Engineer: The target is a cupin domain-containing protein from Bacillales: MEIYRAYLQPNSTYYPEKHHHNTTELATIMSGTITININNESYILNQHDSISFSTDGTHSYANHTNDVVVLHIILKYEI

The starting binder is a nanobody, numbered sequentially rather than by an antibody scheme: QVQLVESGGGLVQAGGSLRLSCAASGRTDSIEVVGWFRQAPGKERDIVAAIDWGNGNTYYADSVKGRFTISRDNAKNTVYLQMNSLKPEDTAVYYCNAWLAVSGPPPEPASWGQGTQVTVSS

Backbone model:
């Protein structure tokens, strides 16, 4: 299990590298508002919101705001 | 929905120990990961430790490695944070949070508890 604290600059998008299949990605927002795109669907998360999803497809994290977004990203690999 | 209740905080002198508890209720069969976070005054919440609910794998922030231990009691649906060799910089409100397994990726509201204050005096 890997955990990152990420800082997304205003008006930027982060495209994670493709993970090993059977990876679960979890995130929780520490500050700001982020848009997460998962398989062409967009989800808006505010401070302290959480999300869990399979990384079988593509995803991205977008900061469409003028503030830095702070979040934790957790990668949970296949047993 | 999962409900989390933190307890075990208090005032302790530097070098002392505390054990925090995070009691989970509700849909506990949906839990993927439980994490302990802390928020010092004027700062954002920061992860301290996490445990994989299924396999028991753990994560620790560098600042607490060797001093803090996260564990789970299967029978009680409770996660513990054993905090040893406490330092004044460990002073914070400690929160637990759970990530839940869901079918598909709709966001879930965070399952944060109310927090428990830990104060380490010199």
């Amino acid at each position: 299990m890997e955990i990152y604290r990420a800082y997304l600059q205003p008006n930027s998008t982060y495209y994670p590298e493709k993970h090993h299949h059977n990876t679960t990605e979890l995130a929780t927002i520490m500050s700001g508002t982020i848009t997460i795109n998962i398989n062409n669907e967009s989800y808006i998360l505010n401070q302290h919101d959480s999300i869990s999803f399979s990384t079988d497809g593509t995803h991205s994290y977008a900061n469409h705001t003028n503030d830095v977004v702070v979040l934790h990203i957790i990668l949970k690999y296949e047993i | 929905q999962v409900q989390l209740v933190e307890s075990g905080g208090g005032l302790v002198q530097a070098g002392g120990s505390l054990r925090l508890s995070c009691a989970a209720s509700g849909r506990t069969d949906s839990i993927e990961v439980v994490g302990w976070f802390r928020q010092a005054p004027g700062k954002e919440r920061d992860i301290v430790a996490a445990i994989d609910w299924g396999n028991g794998n753990t994560y620790y922030a560098d600042s607490v490695k060797g001093r803090f231990t996260i564990s789970r009691d299967n029978a009680k649906n409770t996660v513990y944070l054993q905090m040893n060799s406490l330092k004044p910089e460990d002073t914070a409100v400690y929160y637990c949070n759970a990530w839940l397994a869901v079918s598909g990726p709709p966001p879930e509201p965070a399952s944060w508890g109310q927090g428990t204050q830990v104060t380490v005096s010199s």

How does it sit?

Analyst: Every structure and outcome here is computed, not measured. The binder lies against the target's strands. Its framework residues F37, I47 and W112 cover target I3, T28, M30, H48 and H72, while CDR3's W99 rests on target L26, T28 and I74. Binder E32 and D52 form salt bridges with target K76.

Engineer: Would V33N+W99N+E108A+A110S leave binding unaffected?

Analyst: No, predicted binding drops sharply, and the start remains the incumbent. No reliable pose emerges. Binder V33 and W99 both covered target L26, so small polar replacements plausibly undo that hydrophobic packing, though the CDR3 mutations at 108 and 110 may contribute.

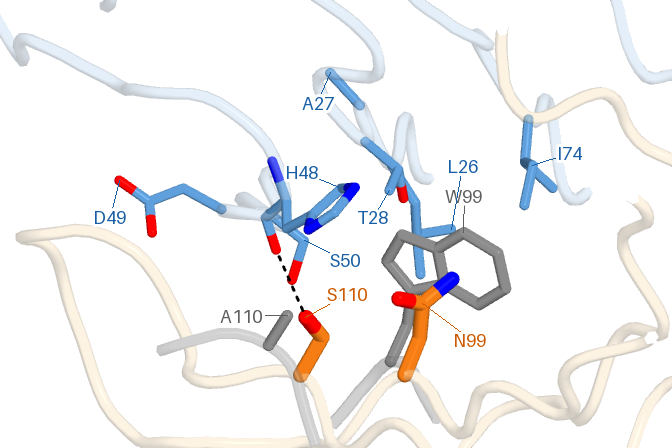
W99N and A110S near target L26, T28 and D49, with old side chains gray, new ones orange and target residues blue. Throughout, dashed lines are the polar contacts of just the one model drawn; the text counts only contacts that most of the models share.

Engineer: Rate I51Y+D52E as a modification.

Analyst: Most likely neutral in the predictions, so the incumbent stays. In CDR2, position 51 only grazes target M1 either way. The longer E52 keeps the salt bridge to target K76 and reaches M1, suggesting either acid suits this spot.

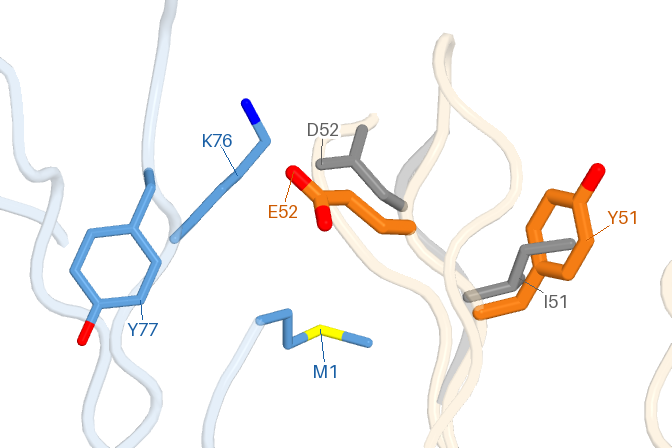
D52E and I51Y with target M1, K76 and Y77.

Engineer: Does E32N+V102R weaken or strengthen binding?

Analyst: It strengthens predicted binding and becomes the incumbent. In CDR1, N32 trades the salt bridge with target K76 for a hydrogen bond and packing. CDR3's R102, like the valine, only brushes target S52. A neutral amide may suffice beside a lysine already paired with binder D52, but neither mutation is isolated.

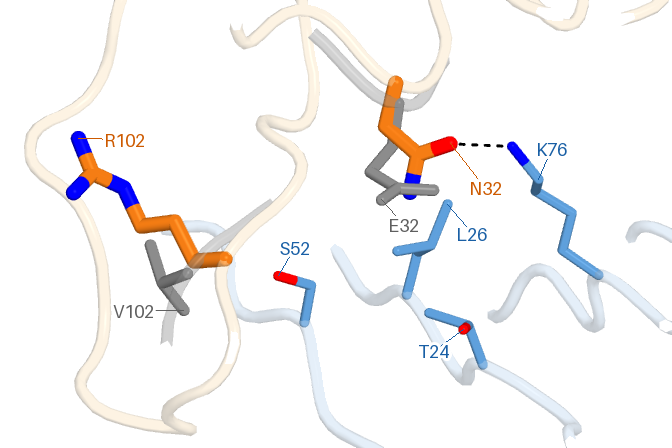
E32N and V102R with target T24, L26, S52 and K76.

Engineer: Is binding unaffected by N32S+L100G?

Analyst: No, modelled binding falls, and the pair is dropped. S32 hydrogen-bonds to target K76 but no longer packs against it, and binder V33 leaves target L26. G100 keeps CDR3's backbone bond to target S52. Serine may simply be too short.

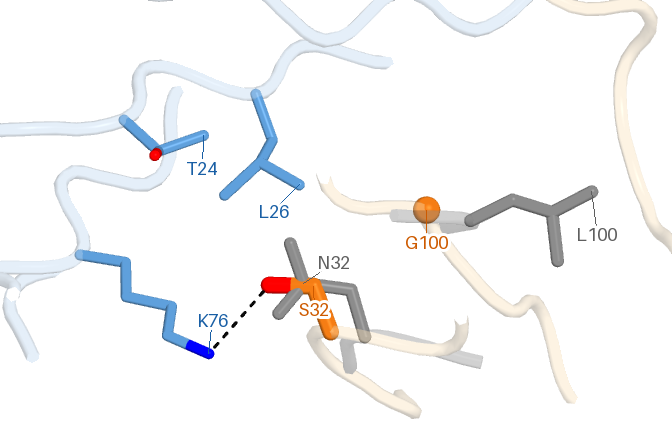
N32S and L100G with target T24, L26 and K76.

Engineer: How do you rate A50W+Y59M?

Analyst: Harmful, by prediction, so the incumbent holds. In CDR2, W50 reaches target M1, I3 and I74, which alanine hardly approached. However, M59 moves from target I3 to M1, and binder V33 loses M1. The bulky ring may displace useful neighbours.

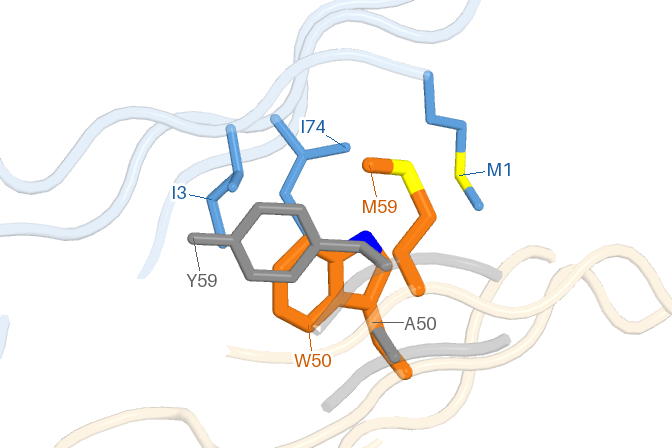
A50W and Y59M with target M1, I3 and I74.

Engineer: Does V33I+Y59E weaken binding or strengthen it?

Analyst: Computed binding strengthens, making this the incumbent. I33 keeps target L26 and exchanges M1 for I74 and K76, while binder W99 gains target A27. E59 lies against target I3 as tyrosine did. Isoleucine's extra carbon may fill the hydrophobic patch better, though the credit belongs to the pair.

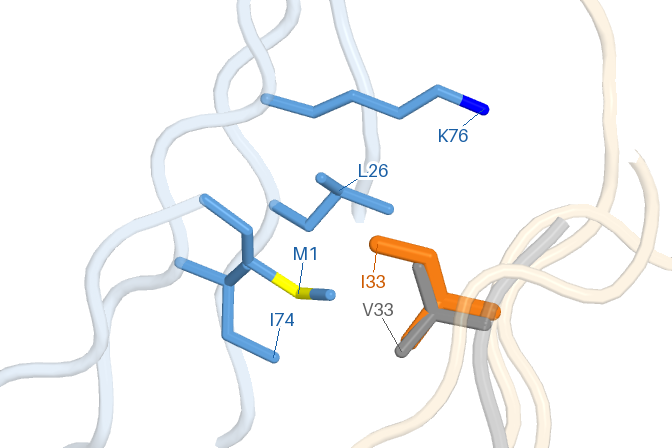
V33I with target M1, L26, I74 and K76.

Engineer: Would N97D+P107E leave binding as it is?

Analyst: No, binding is expected to drop, and neither mutation is kept. In CDR3, D97 loses asparagine's hydrogen bond to target S50. E107 bonds to that serine backbone to backbone, but abandons proline's packing on target Y43 and L45. Binder P105 also loses target I38 and Y43, while P106 gains L45 and I51, suggesting a less favourable loop arrangement.

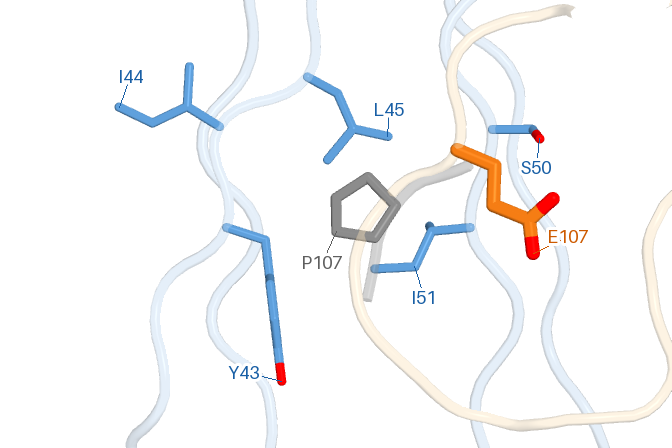
P107E with target Y43, L45, S50 and I51.

Engineer: Rate P107D+A110G.

Analyst: Probably neutral, as modelled; the incumbent stands. D107 also gives up target Y43 and L45 for a backbone bond to S50, which binder E108 loses. G110 lets go of target H48. Binder P106 picks up target L45, perhaps compensating, so proline at 107 appears dispensable.

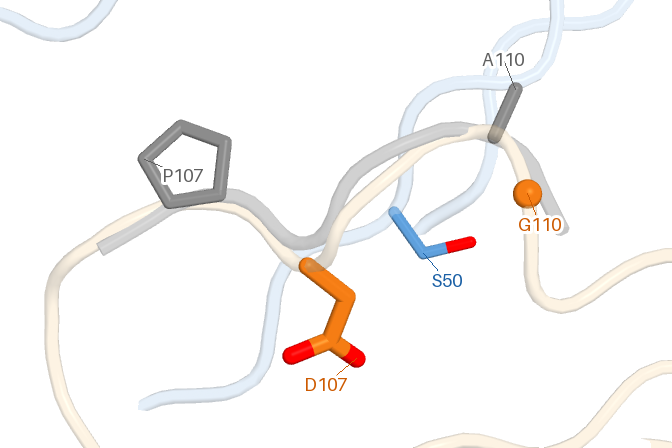
P107D and A110G near target S50, with the old binder laid onto the new pose.

Engineer: Is binding weaker or stronger with W99F+R102Y?

Analyst: Neither; it is predicted to hold steady, and the incumbent is unchanged. F99 retains tryptophan's packing and adds target S50, but cannot donate the hydrogen bond to target A27's backbone. Y102 settles against target S52 and F53. Hydrophobic coverage at 99 may matter more than that bond.

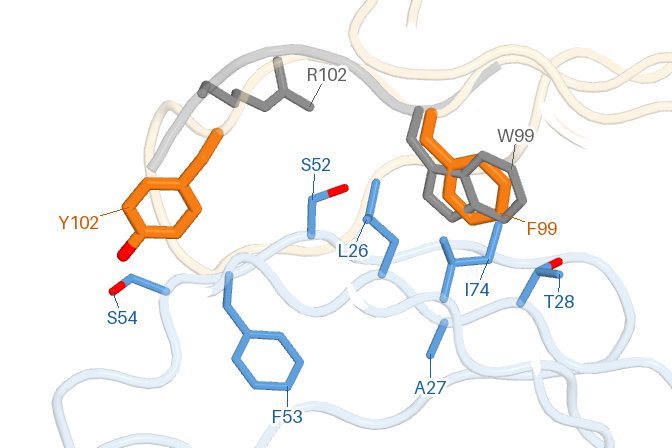
W99F and R102Y with target L26, A27, T28, S52, F53 and I74.

Engineer: Is it true that N32R+I33V leaves binding unaffected?

Analyst: Yes, essentially, in the predictions, so it is not adopted. R32 replaces the hydrogen bond to target K76 with a salt bridge to target E78, but sits near the lysine's positive charge. Attraction and repulsion may cancel. V33 keeps target L26 and K76, swapping I74 for M1.

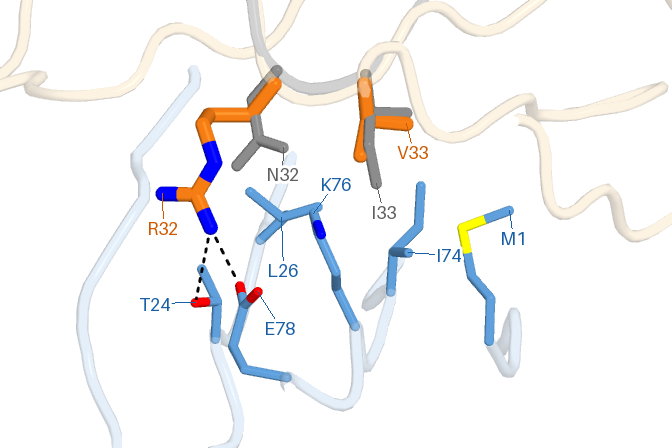
I33V and N32R with target M1, L26, I74, K76 and E78.

Engineer: What is your rating of D52N+L100F+R102T+P109S?

Analyst: Most likely harmful to predicted binding; we keep the incumbent. Uncharged N52 loses the salt bridge to target K76, and F100 loses the backbone bond to target S52. Positions 102 and 109 make little contact before or after. The missing charge is a plausible cause, though not isolated.

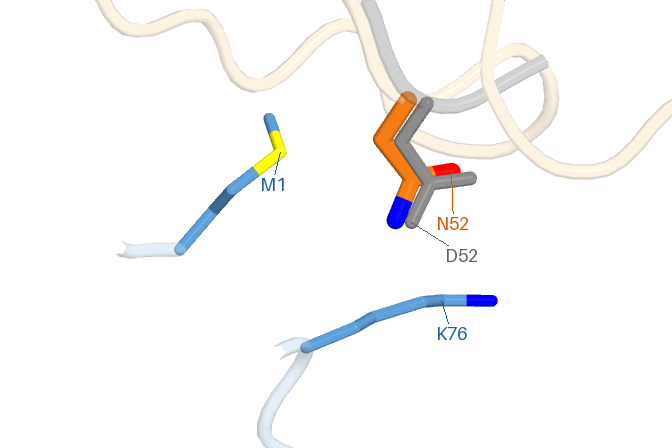
D52N with target M1 and K76.

Engineer: Does N32R+N57L+G104L+P106K weaken or strengthen binding?

Analyst: It weakens modelled binding and is set aside. R32 again pairs with target E78 while close to K76, and also hydrogen-bonds to target T24. The other mutated positions have little contact either way. Since N32R was tolerated alongside I33V, altered CDR3 shape may be responsible, but the contacts do not settle it.

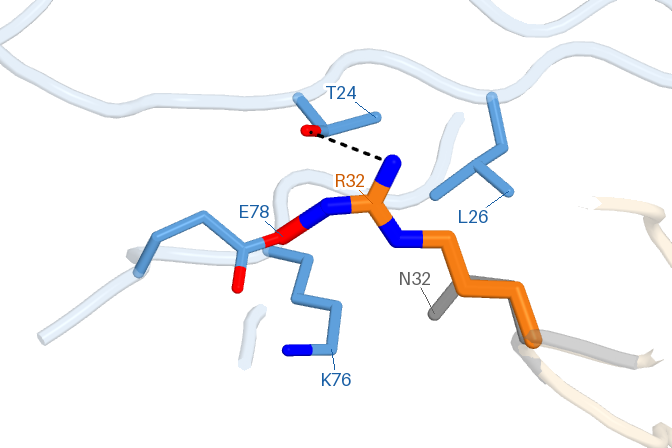
N32R with target T24, L26, K76 and E78.

Engineer: Would I33D+T58E+P107R+A110V leave binding untouched?

Analyst: No, predicted binding falls steeply, and the incumbent remains. There is no trustworthy pose to inspect. Binder I33 lay against target L26 and I74, where burying a carboxylate should be costly. Binder P107 and A110 also touched the target, so the blame may be shared.

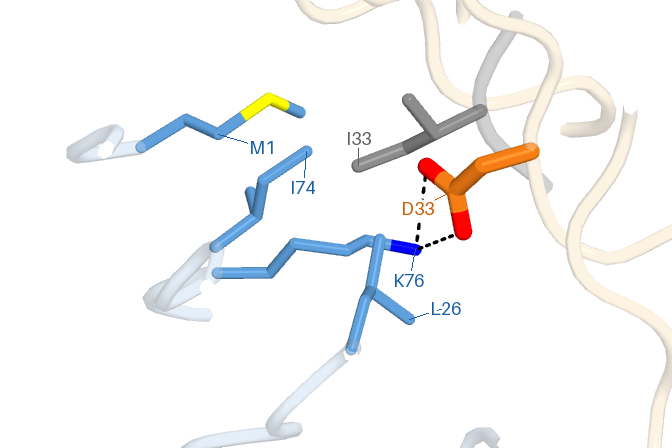
I33D with target M1, L26, I74 and K76.

Engineer: Rate W99M+P105W+P106N+P107T.

Analyst: Harmful, the predictions suggest, so nothing carries forward. M99 holds target L26 and I74 but loses A27 and T28. W105 keeps target I38 and makes a backbone bond to Y43, N106 has no lasting contact, and T107 moves from target Y43 and L45 to I51. Thinner packing and a looser loop without its prolines could both matter.

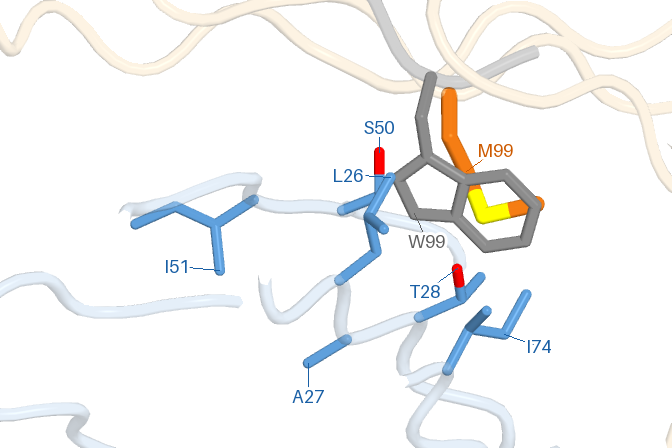
W99M with target L26, A27, T28 and I74.

Engineer: Does I33V+N97D make binding weaker or stronger?

Analyst: Neither; computed binding is steady and the incumbent stays. V33 retains only target L26, and D97 again loses target S50, while binder A110 gains a backbone bond to target D49. Neither isoleucine's reach nor asparagine's bond seems essential.

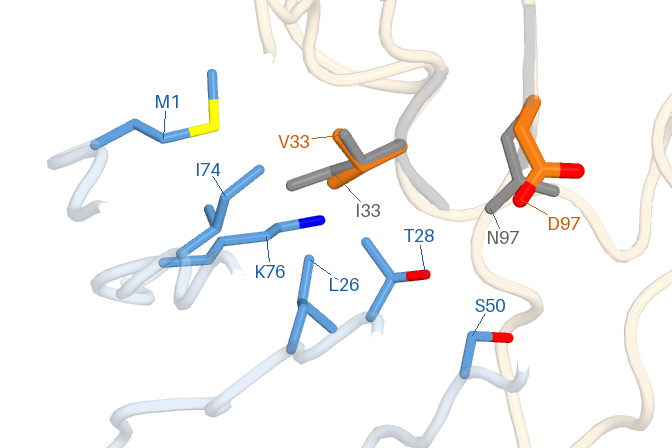
I33V and N97D with target L26, S50, I74 and K76.

Engineer: Would binding be unaffected by I33V+E59Y+W99I+L100G?

Analyst: No, predicted binding rises, and this becomes the incumbent. V33 and Y59 restore the starting residues and their contacts. I99 covers target L26, T28 and I74 without the A27 bond, and G100's backbone bond shifts from target S52 to S50. Binder N32 gains target L26 and S52, although binder R102 nears target K76's like charge. Smaller residues at 99 and 100 may let the loops settle closer, but L100G also appeared in a weaker variant, so context seems to matter.

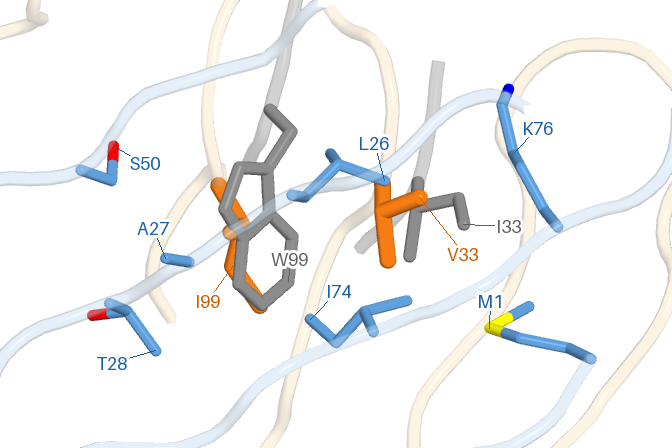
W99I and I33V with target M1, L26, T28 and I74.

Engineer: Which design is best overall?

Analyst: That last variant, predicted with a confident interface to bind far better than the start. It carries E32N+W99I+L100G+V102R: QVQLVESGGGLVQAGGSLRLSCAASGRTDSINVVGWFRQAPGKERDIVAAIDWGNGNTYYADSVKGRFTISRDNAKNTVYLQMNSLKPEDTAVYYCNAIGARSGPPPEPASWGQGTQVTVSS

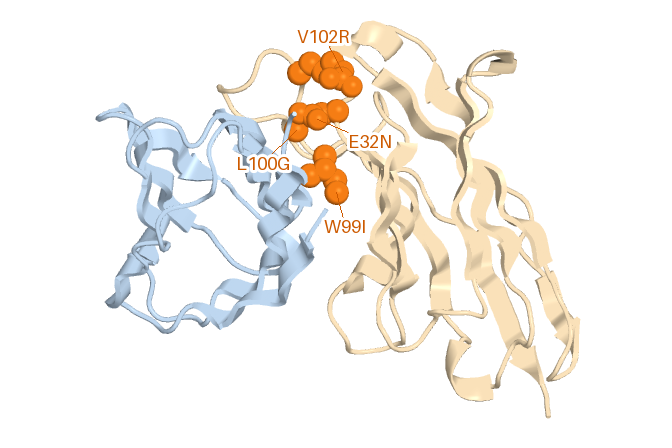
The final complex, with the target pale blue, the binder pale orange and side chains differing from the start as orange spheres.

Engineer: What does this target want from a binder?

Analyst: The predictions favor hydrophobic cover for target L26, T28 and I74: valine or isoleucine at binder 33, and isoleucine or an aromatic at 99. Near target K76, they favor an acid at binder 52 and asparagine at 32. CDR3 does well with backbone bonds to target S50 and prolines against Y43, L45 and I51. Binder F37, D46, I47 and W112 supply packing and a salt bridge to target R5, but were never varied.

Avoid polar or charged residues at binder 33 and 99, losing the charge at 52, tryptophan at 50, and replacing P105 through P107 together. Each warning is an inference from mutations made in combination.